Researcher: The target is a DUF4332 domain-containing protein from Synechococcus sp. RSCCF101.

Target sequence: MPRLPPTYRHEQEVLEAAGIRSWSRLAALADRDLDRLSAAGLATAARLRRLRGQARMMAETGLPHEVAALLLHAGIPDAASLAAARPQDLVTQVGRLRRRLFRGAGGTPDLQQARSWIAAAHSGRIRSQSRPPN

Starting minibinder: MSESEKLFREMSKLSKEDLEEFQEIIFDSLEEFLKNNSPSEESYIRFILRSFEKFVKKNPVKPSSNPERAEEVLMDFDDEYKDYSLDQ

This is the structural model for those sequences.
């Protein structure tokens, strides 16, 4: 697991102290583990849950952390939601985020990119079941 | 051009290493600003932009193109803003 941004410095401290040094280990934590890690000190369950969501997205999709963070920040909370998303809705959600953060510097909707992210959610986490129709 | 758009475009011209250094250097000041001023989103972005301009003037930066990294850093700053706003 790479060094977390300074925003998460307290969360990094408690994760390291608990021997959690990989995205896969973070993804595996249950809610009770996050409550325990945030019970005393400055780390918060909310920030730990945010990091775990990113880790779970990565584990289930194989997408890089930058994309997992973008998707969660845009309001796509997990790989199941990503897999169920319509490509145009995903483009709209990411575009809204970019307009909010960059005020008019939002990217042109990229339907191909949205389909690629959705496909990653199907491929990385999909059981041996038949593919959904169309 | 808005201040957030200017910030993103200028940050996008830095190397990953310089963006990481900026993020590290500004953090204590950013946290202090949030705690002491309860700023609007506009004031927060302006503070970051002014800090960025000082950083670039003080530190020779390598020209590059990293809009994905710049976006990630700005999302981290937004997370910090939201955490302090929710605590209010």
């Amino acid at each position: 697991m790479p060094r977390l941004p300074p925003t998460y410095r307290h969360e990094q401290e408690v994760l390291e102290a608990a021997g959690i040094r990989s995205w896969s280990r973070l993804a595996a934590l249950a809610d009770r583990d996050l409550d325990r890690l945030s019970a005393a000190g400055l780390a918060t369950a909310a920030r730990l849950r945010r990091l775990r969501g990113q880790a779970r997205m990565m584990a289930e999709t194989g997408l890089p952390h930058e994309v997992a963070a973008l998707l969660l920040h845009a309001g796509i909370p997990d790989a199941a939601s990503l897999a169920a998303a319509r490509p145009q809705d995903l483009v709209t959600q990411v575009g809204r985020l970019r307009r909010r953060l960059f005020r008019g510097a939002g990217g042109t909707p990229d339907l191909q990119q949205a389909r690629s992210w959705i496909a990653a959610a199907h491929s990385g986490r999909i059981r041996s079941q038949s593919r959904p129709p169309n | 051009m808005s201040e957030s758009e200017k910030l993103f475009r200028e940050m996008s011209k830095l190397s990953k290493e310089d963006l990481e250094e900026f993020q590290e250097i500004i953090f204590d000041s950013l946290e202090e600003f949030l705690k002491n001023n309860s700023p609007s989103e506009e004031s927060y972005i302006r503070f970051i932009l002014r800090s960025f301009e000082k950083f670039v003037k003080k530190n020779p930066v390598k020209p590059s193109s990293n809009p994905e990294r710049a976006e990630e850093v700005l999302m981290d700053f937004d997370d910090e803003y939201k955490d302090y706003s929710l605590d209010q």

Modeller: All structures and outcomes here are computed predictions, with no binding measured.

Researcher: The first round mutates the binder at F27→T/D76→E. F27, in helix 2, lies against target P6, T7 and R9, and D76, in helix 4, against target P5. What happens?

Modeller: Predicted binding is stronger, and both mutations stay. T27 still meets target P6 and R9, and E76 still meets P5. Two salt bridges disappear elsewhere, so the contacts don't explain the gain.

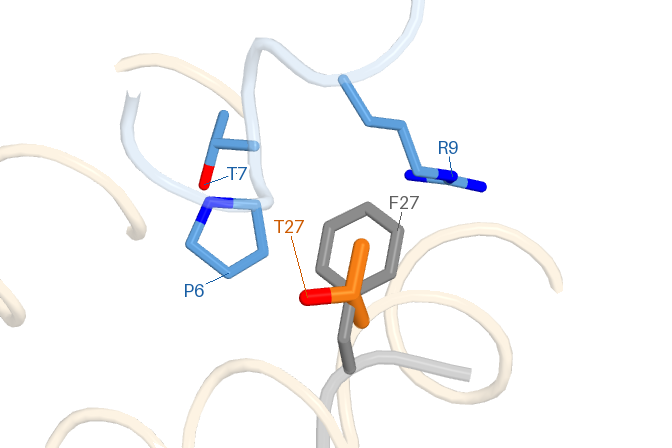
Binder F27→T beside target P6, T7 and R9, with the old side chain gray, the new one orange and target residues blue. Throughout, dashed lines are the polar contacts of just the one model drawn; the discussion ignores those that don't recur across predictions.

Researcher: What about R9→W/E24→Q/E80→W? The binder's R9 grazes target A105, E24 pairs with target R3, and E80 touches target T7.

Modeller: The calculation strongly disfavors it, and no reliable complex emerges. Two bulky rings and a lost salt bridge could each contribute.

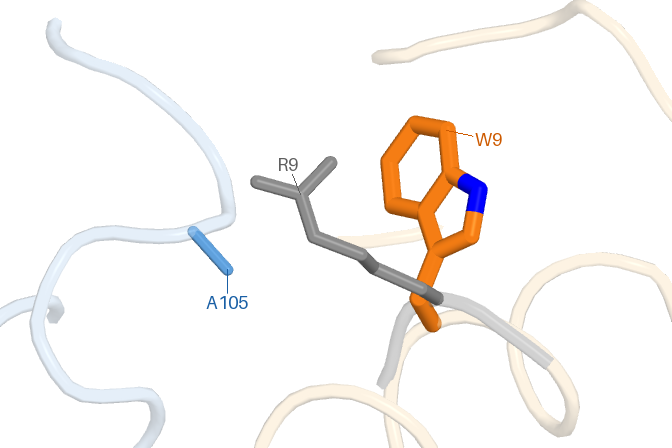
Binder R9→W near target A105.

Researcher: And R9→S/D79→K? Binder D79, in helix 4, hydrogen-bonds to target Y8 and H73 and forms a salt bridge with R50.

Modeller: Predicted binding is much weaker, with no dependable pose. Lysine would put a positive charge beside target R50, a plausible cause, though binder R9 changes too.

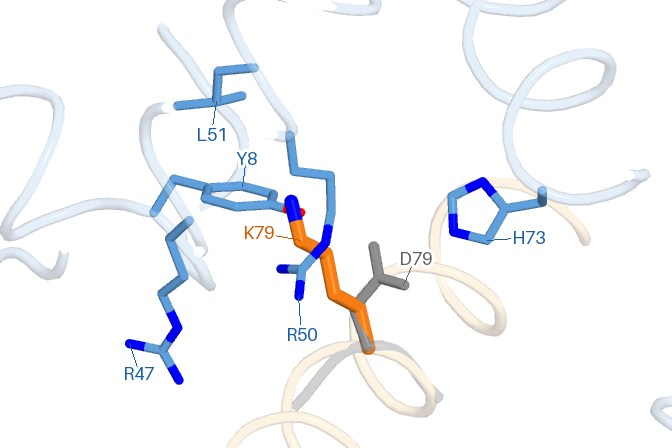
Binder D79→K with target Y8, R47, R50, L51 and H73.

Researcher: Next is I25→E/T27→S/M75→A. I25 has no lasting target contact, T27 touches target P6 and R9, and M75 rests on target L70 and H73.

Modeller: This is heavily disfavored by the calculation, which cannot place the binder confidently. Alanine probably leaves a hydrophobic patch uncovered, and glutamate at 25 might disturb the binder's fold.

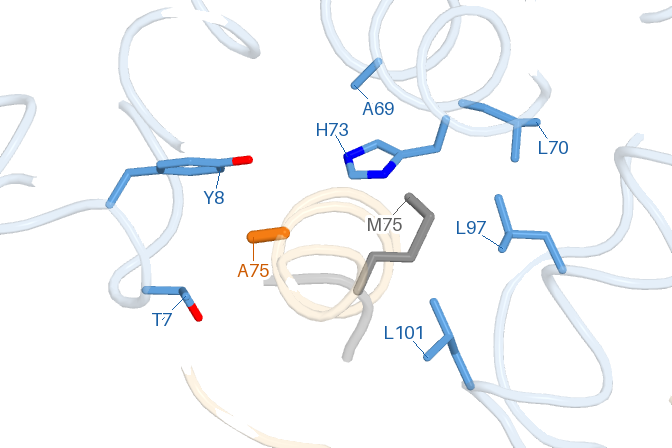
Binder M75→A with target T7, Y8, A69, L70, H73, L97 and L101.

Researcher: How does E24→K/F55→Y/E72→V fare? E24 pairs with target R3, F55 has no steady partner, and E72 hydrogen-bonds to target H65 while sitting near E66.

Modeller: The calculation favors it, making it the best design so far. V72 packs against target E66 and A69, plausibly relieving repulsion between two acids. K24 touches target P6, binder E20 takes over the R3 salt bridge, and Y55 stays off the interface.

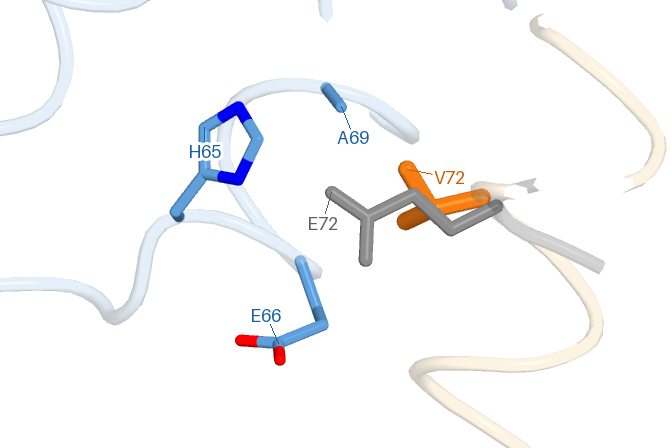
Binder E72→V with target H65, E66 and A69.

Researcher: Then M75→L/D87→S? M75 now touches target A69, L70 and H73, while D87 has no regular contact.

Modeller: Predicted binding strengthens, and both are carried forward. L75 meets target H73, L97 and L101, so branched leucine may fit this hydrophobic patch better. S87 makes no steady contact, but its effect isn't separated out.

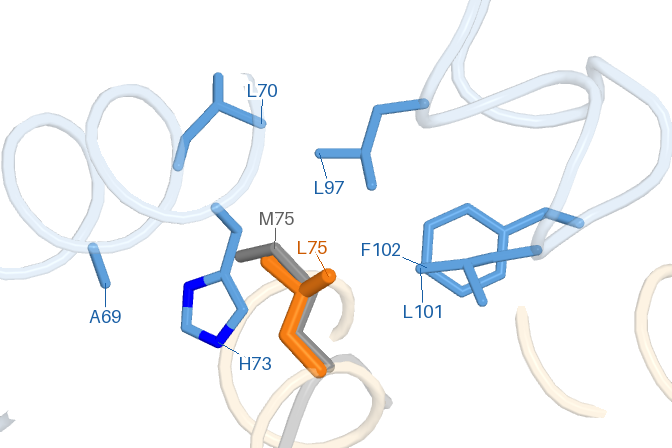
Binder M75→L with target A69, L70, H73, L97, L101 and F102.

Researcher: What of E31→D/R69→K? Binder E31 forms a salt bridge with target R9, and binder R69 with target E66.

Modeller: Predicted binding falls sharply, leaving no trustworthy pose. Both charges are preserved, so the reach or shape of these side chains may matter.

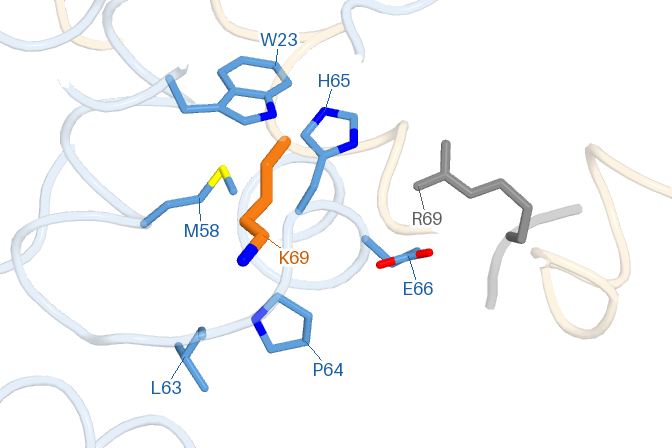
Binder R69→K with target W23, M58, L63, P64, H65 and E66.

Researcher: And E5→K/E20→P? E5, in helix 1, touches target A105, and E20, in helix 2, pairs with target R3.

Modeller: The calculation comes down hard against the pair and finds no convincing complex. Proline removes the acid and may distort the helix, while lysine adds positive charge near an arginine-rich target.

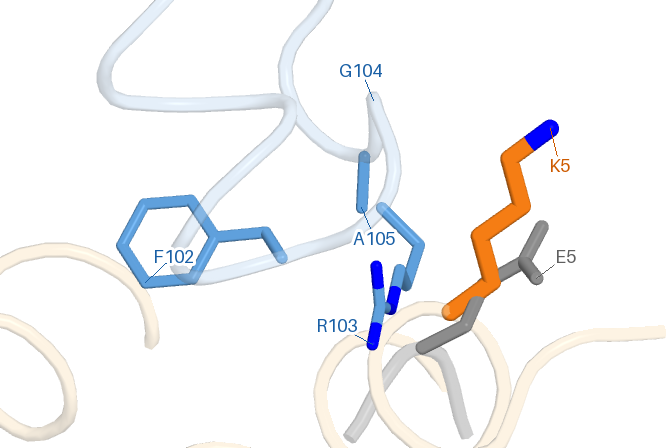
Binder E5→K with target F102, R103, G104 and A105.

Researcher: Now F8→M/D28→Y. F8 lies on target A105 and G106, and D28 forms a salt bridge with target R9.

Modeller: Predicted binding is essentially unchanged, so neither is kept. M8 shifts to target F102 and Y28 has no steady partner. New packing by binder E71 and D83 may offset the lost bridge.

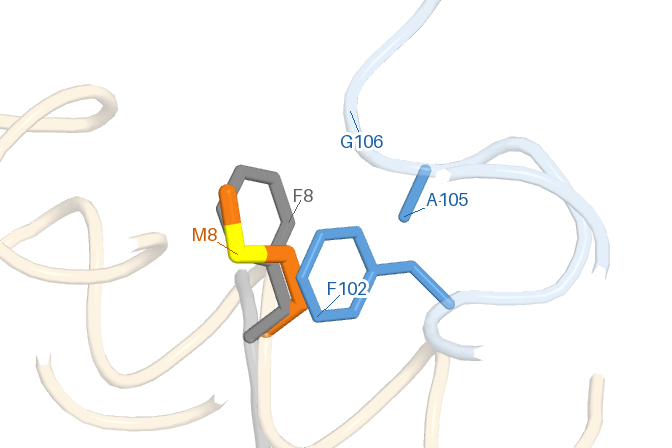
Binder F8→M with target F102, A105 and G106.

Researcher: What does E76→A/D79→E do? E76 touches target P5, and D79 engages target Y8, R50 and H73.

Modeller: It makes predicted binding far weaker. A76 touches target T7 instead. E79 holds target R50 and H73 but loses the Y8 hydrogen bond, suggesting that the longer acid fits poorly, though trimming 76 could also cost.

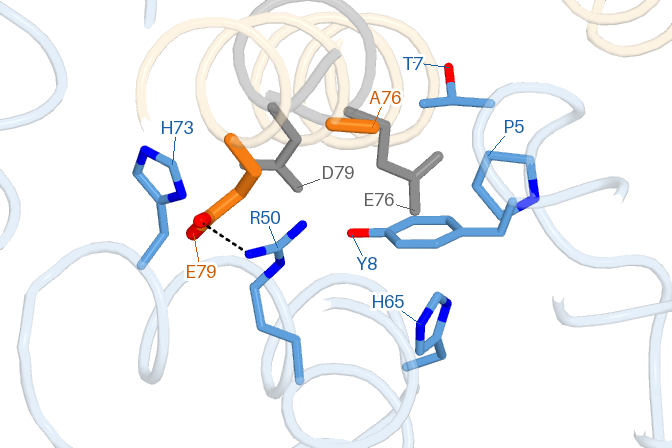
Binder E76→A/D79→E with target P5, T7, Y8, R50, H65 and H73.

Researcher: How about V56→I/E68→L/E80→N? V56 has no steady target contact, E68 lies against target E66, and E80 against target T7.

Modeller: The set is favored by the calculation and becomes the best design so far. L68 reaches target L70 as well as E66, and N80 adds a hydrogen bond to target R47. I56 stays off the interface. Trading another acid near target E66 for hydrophobic packing plausibly helps.

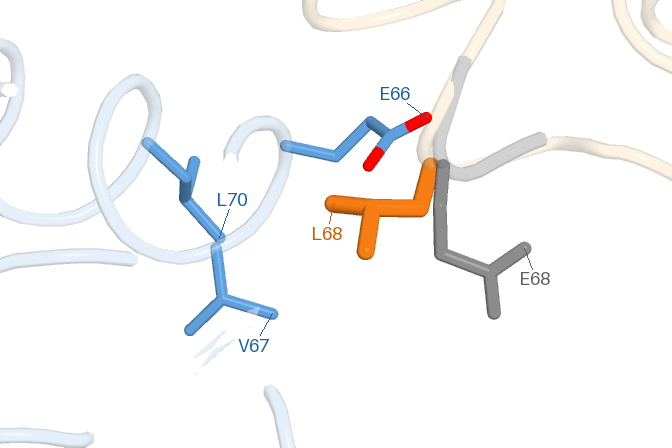
Binder E68→L with target E66, V67 and L70.

Researcher: Next, K16→R/L74→G/D79→E. K16 brushes target E66, L74 rests on target F102, and D79 still contacts target Y8, R50 and H73.

Modeller: Much weaker binding is predicted, without a credible pose. Glycine removes the side chain covering target F102 and may loosen helix 4, while E79 again appears in a disfavored set.

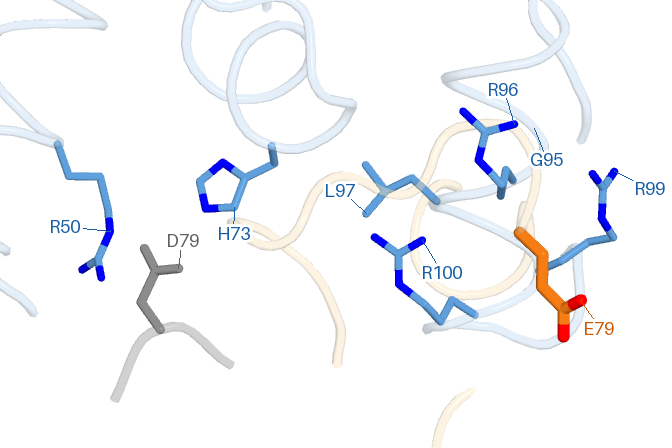
Binder D79→E with target R50, H73, G95, R96, L97, R99 and R100.

Researcher: And L75→I/N80→F? L75 now contacts target L70, H73, L97 and L101, while N80 touches target T7 and hydrogen-bonds to R47.

Modeller: The calculation has no real preference, and the best design so far stands. I75 keeps only target H73 and L101, and F80 only T7. Added packing by binder T27 and D78 may compensate.

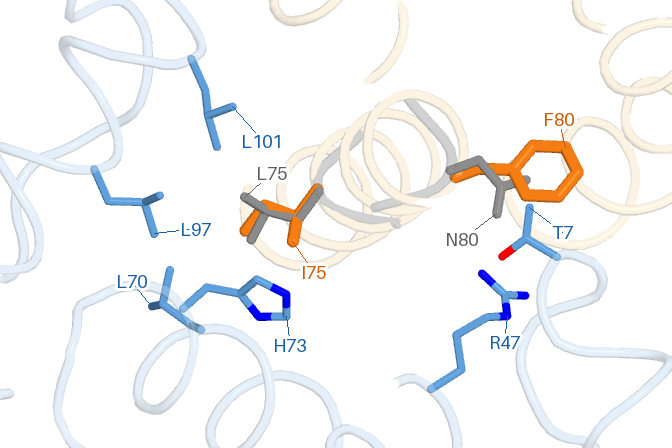
Binder L75→I/N80→F with target T7, R47, L70, H73, L97 and L101.

Researcher: What about F8→W/E76→D? F8 sits on target A105 and G106, and E76 on target P5 and T7.

Modeller: Predicted binding drops steeply. W8 keeps its partners, but D76 loses target P5, and binder S4 loses its hydrogen bond to the backbone of target L101. The larger ring may displace helix 1, or the shorter acid may fit less well.

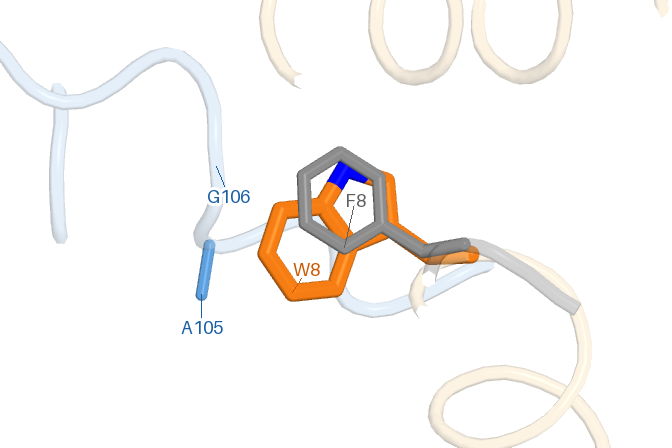
Binder F8→W with target A105 and G106.

Researcher: Then S4→Y/D28→W? S4 makes that backbone hydrogen bond, and D28 pairs with target R9.

Modeller: The calculation disfavors this. Y4 lies against target L101, F102 and R103 without the hydrogen bond, and W28 only skims target R9. Since an aromatic at 28 was tolerated earlier, position 4 is a reasonable suspect.

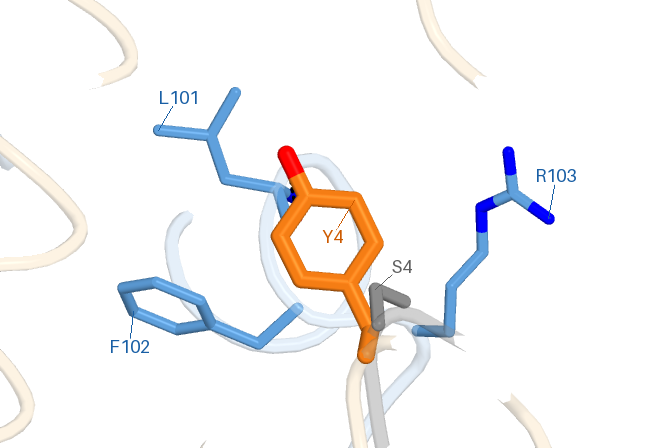
Binder S4→Y with target L101, F102 and R103.

Researcher: And K24→W/D79→N? K24 hardly reaches target P6, and D79 bonds with target Y8, R50 and H73.

Modeller: Predicted binding is weaker. W24 spreads over target R3, P6 and R9. N79 keeps the hydrogen bond to target H73, but the R50 salt bridge goes and Y8 passes to binder E76. The missing charge may outweigh the added packing.

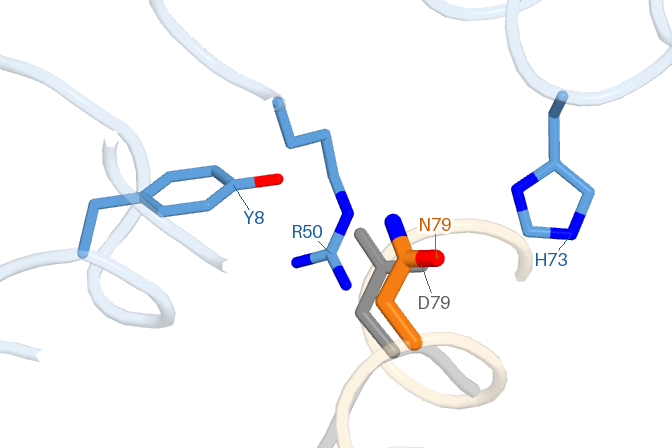
Binder D79→N with target Y8, R50 and H73.

Researcher: Which design comes out best overall?

Modeller: The one carrying E24→K/F27→T/F55→Y/V56→I/E68→L/E72→V/M75→L/D76→E/E80→N/D87→S. Its predicted binding is far stronger than the start's, with a confidently modelled interface.

Final sequence: MSESEKLFREMSKLSKEDLEEFQKIITDSLEEFLKNNSPSEESYIRFILRSFEKYIKKNPVKPSSNPLRAEVVLLEFDDNYKDYSLSQ

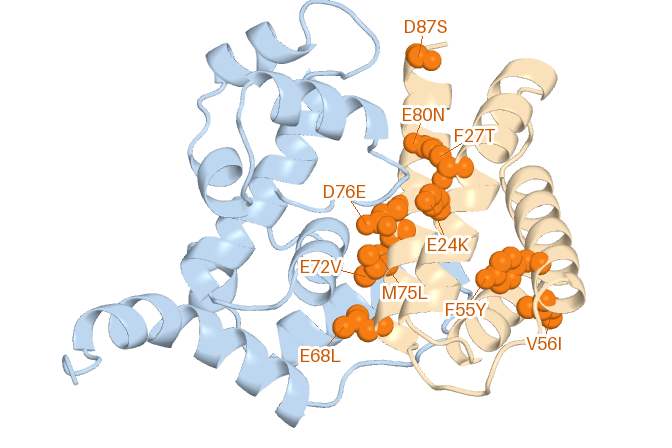
The final complex, with the target pale blue, the binder pale orange and side chains that differ from the start as orange spheres.

Researcher: What does this target want from a binder?

Modeller: The predictions favor an interface carried by helix 4. Hydrophobic binder residues L68, V72, L74 and L75 cover target A69, L70, L97, L101 and F102. Aspartate at 79 ties together target Y8, R50 and H73, and every set replacing it is disfavored. Nearby, binder E76 rests on target P5 and T7, and N80 hydrogen-bonds to R47.

Complementary charges surround this: binder E31 with target R9, R69 with target E66, E71 with target R98, and D83 with target R47 and R50. In helix 1, a small polar residue at 4 bonds to the target backbone.

The predictions argue against acids facing target E66, stripping the side chains at 74 or 75, proline at 20, and large aromatics at 4 or tryptophan at 8. Because mutations always come in groups, each single-position preference remains an inference.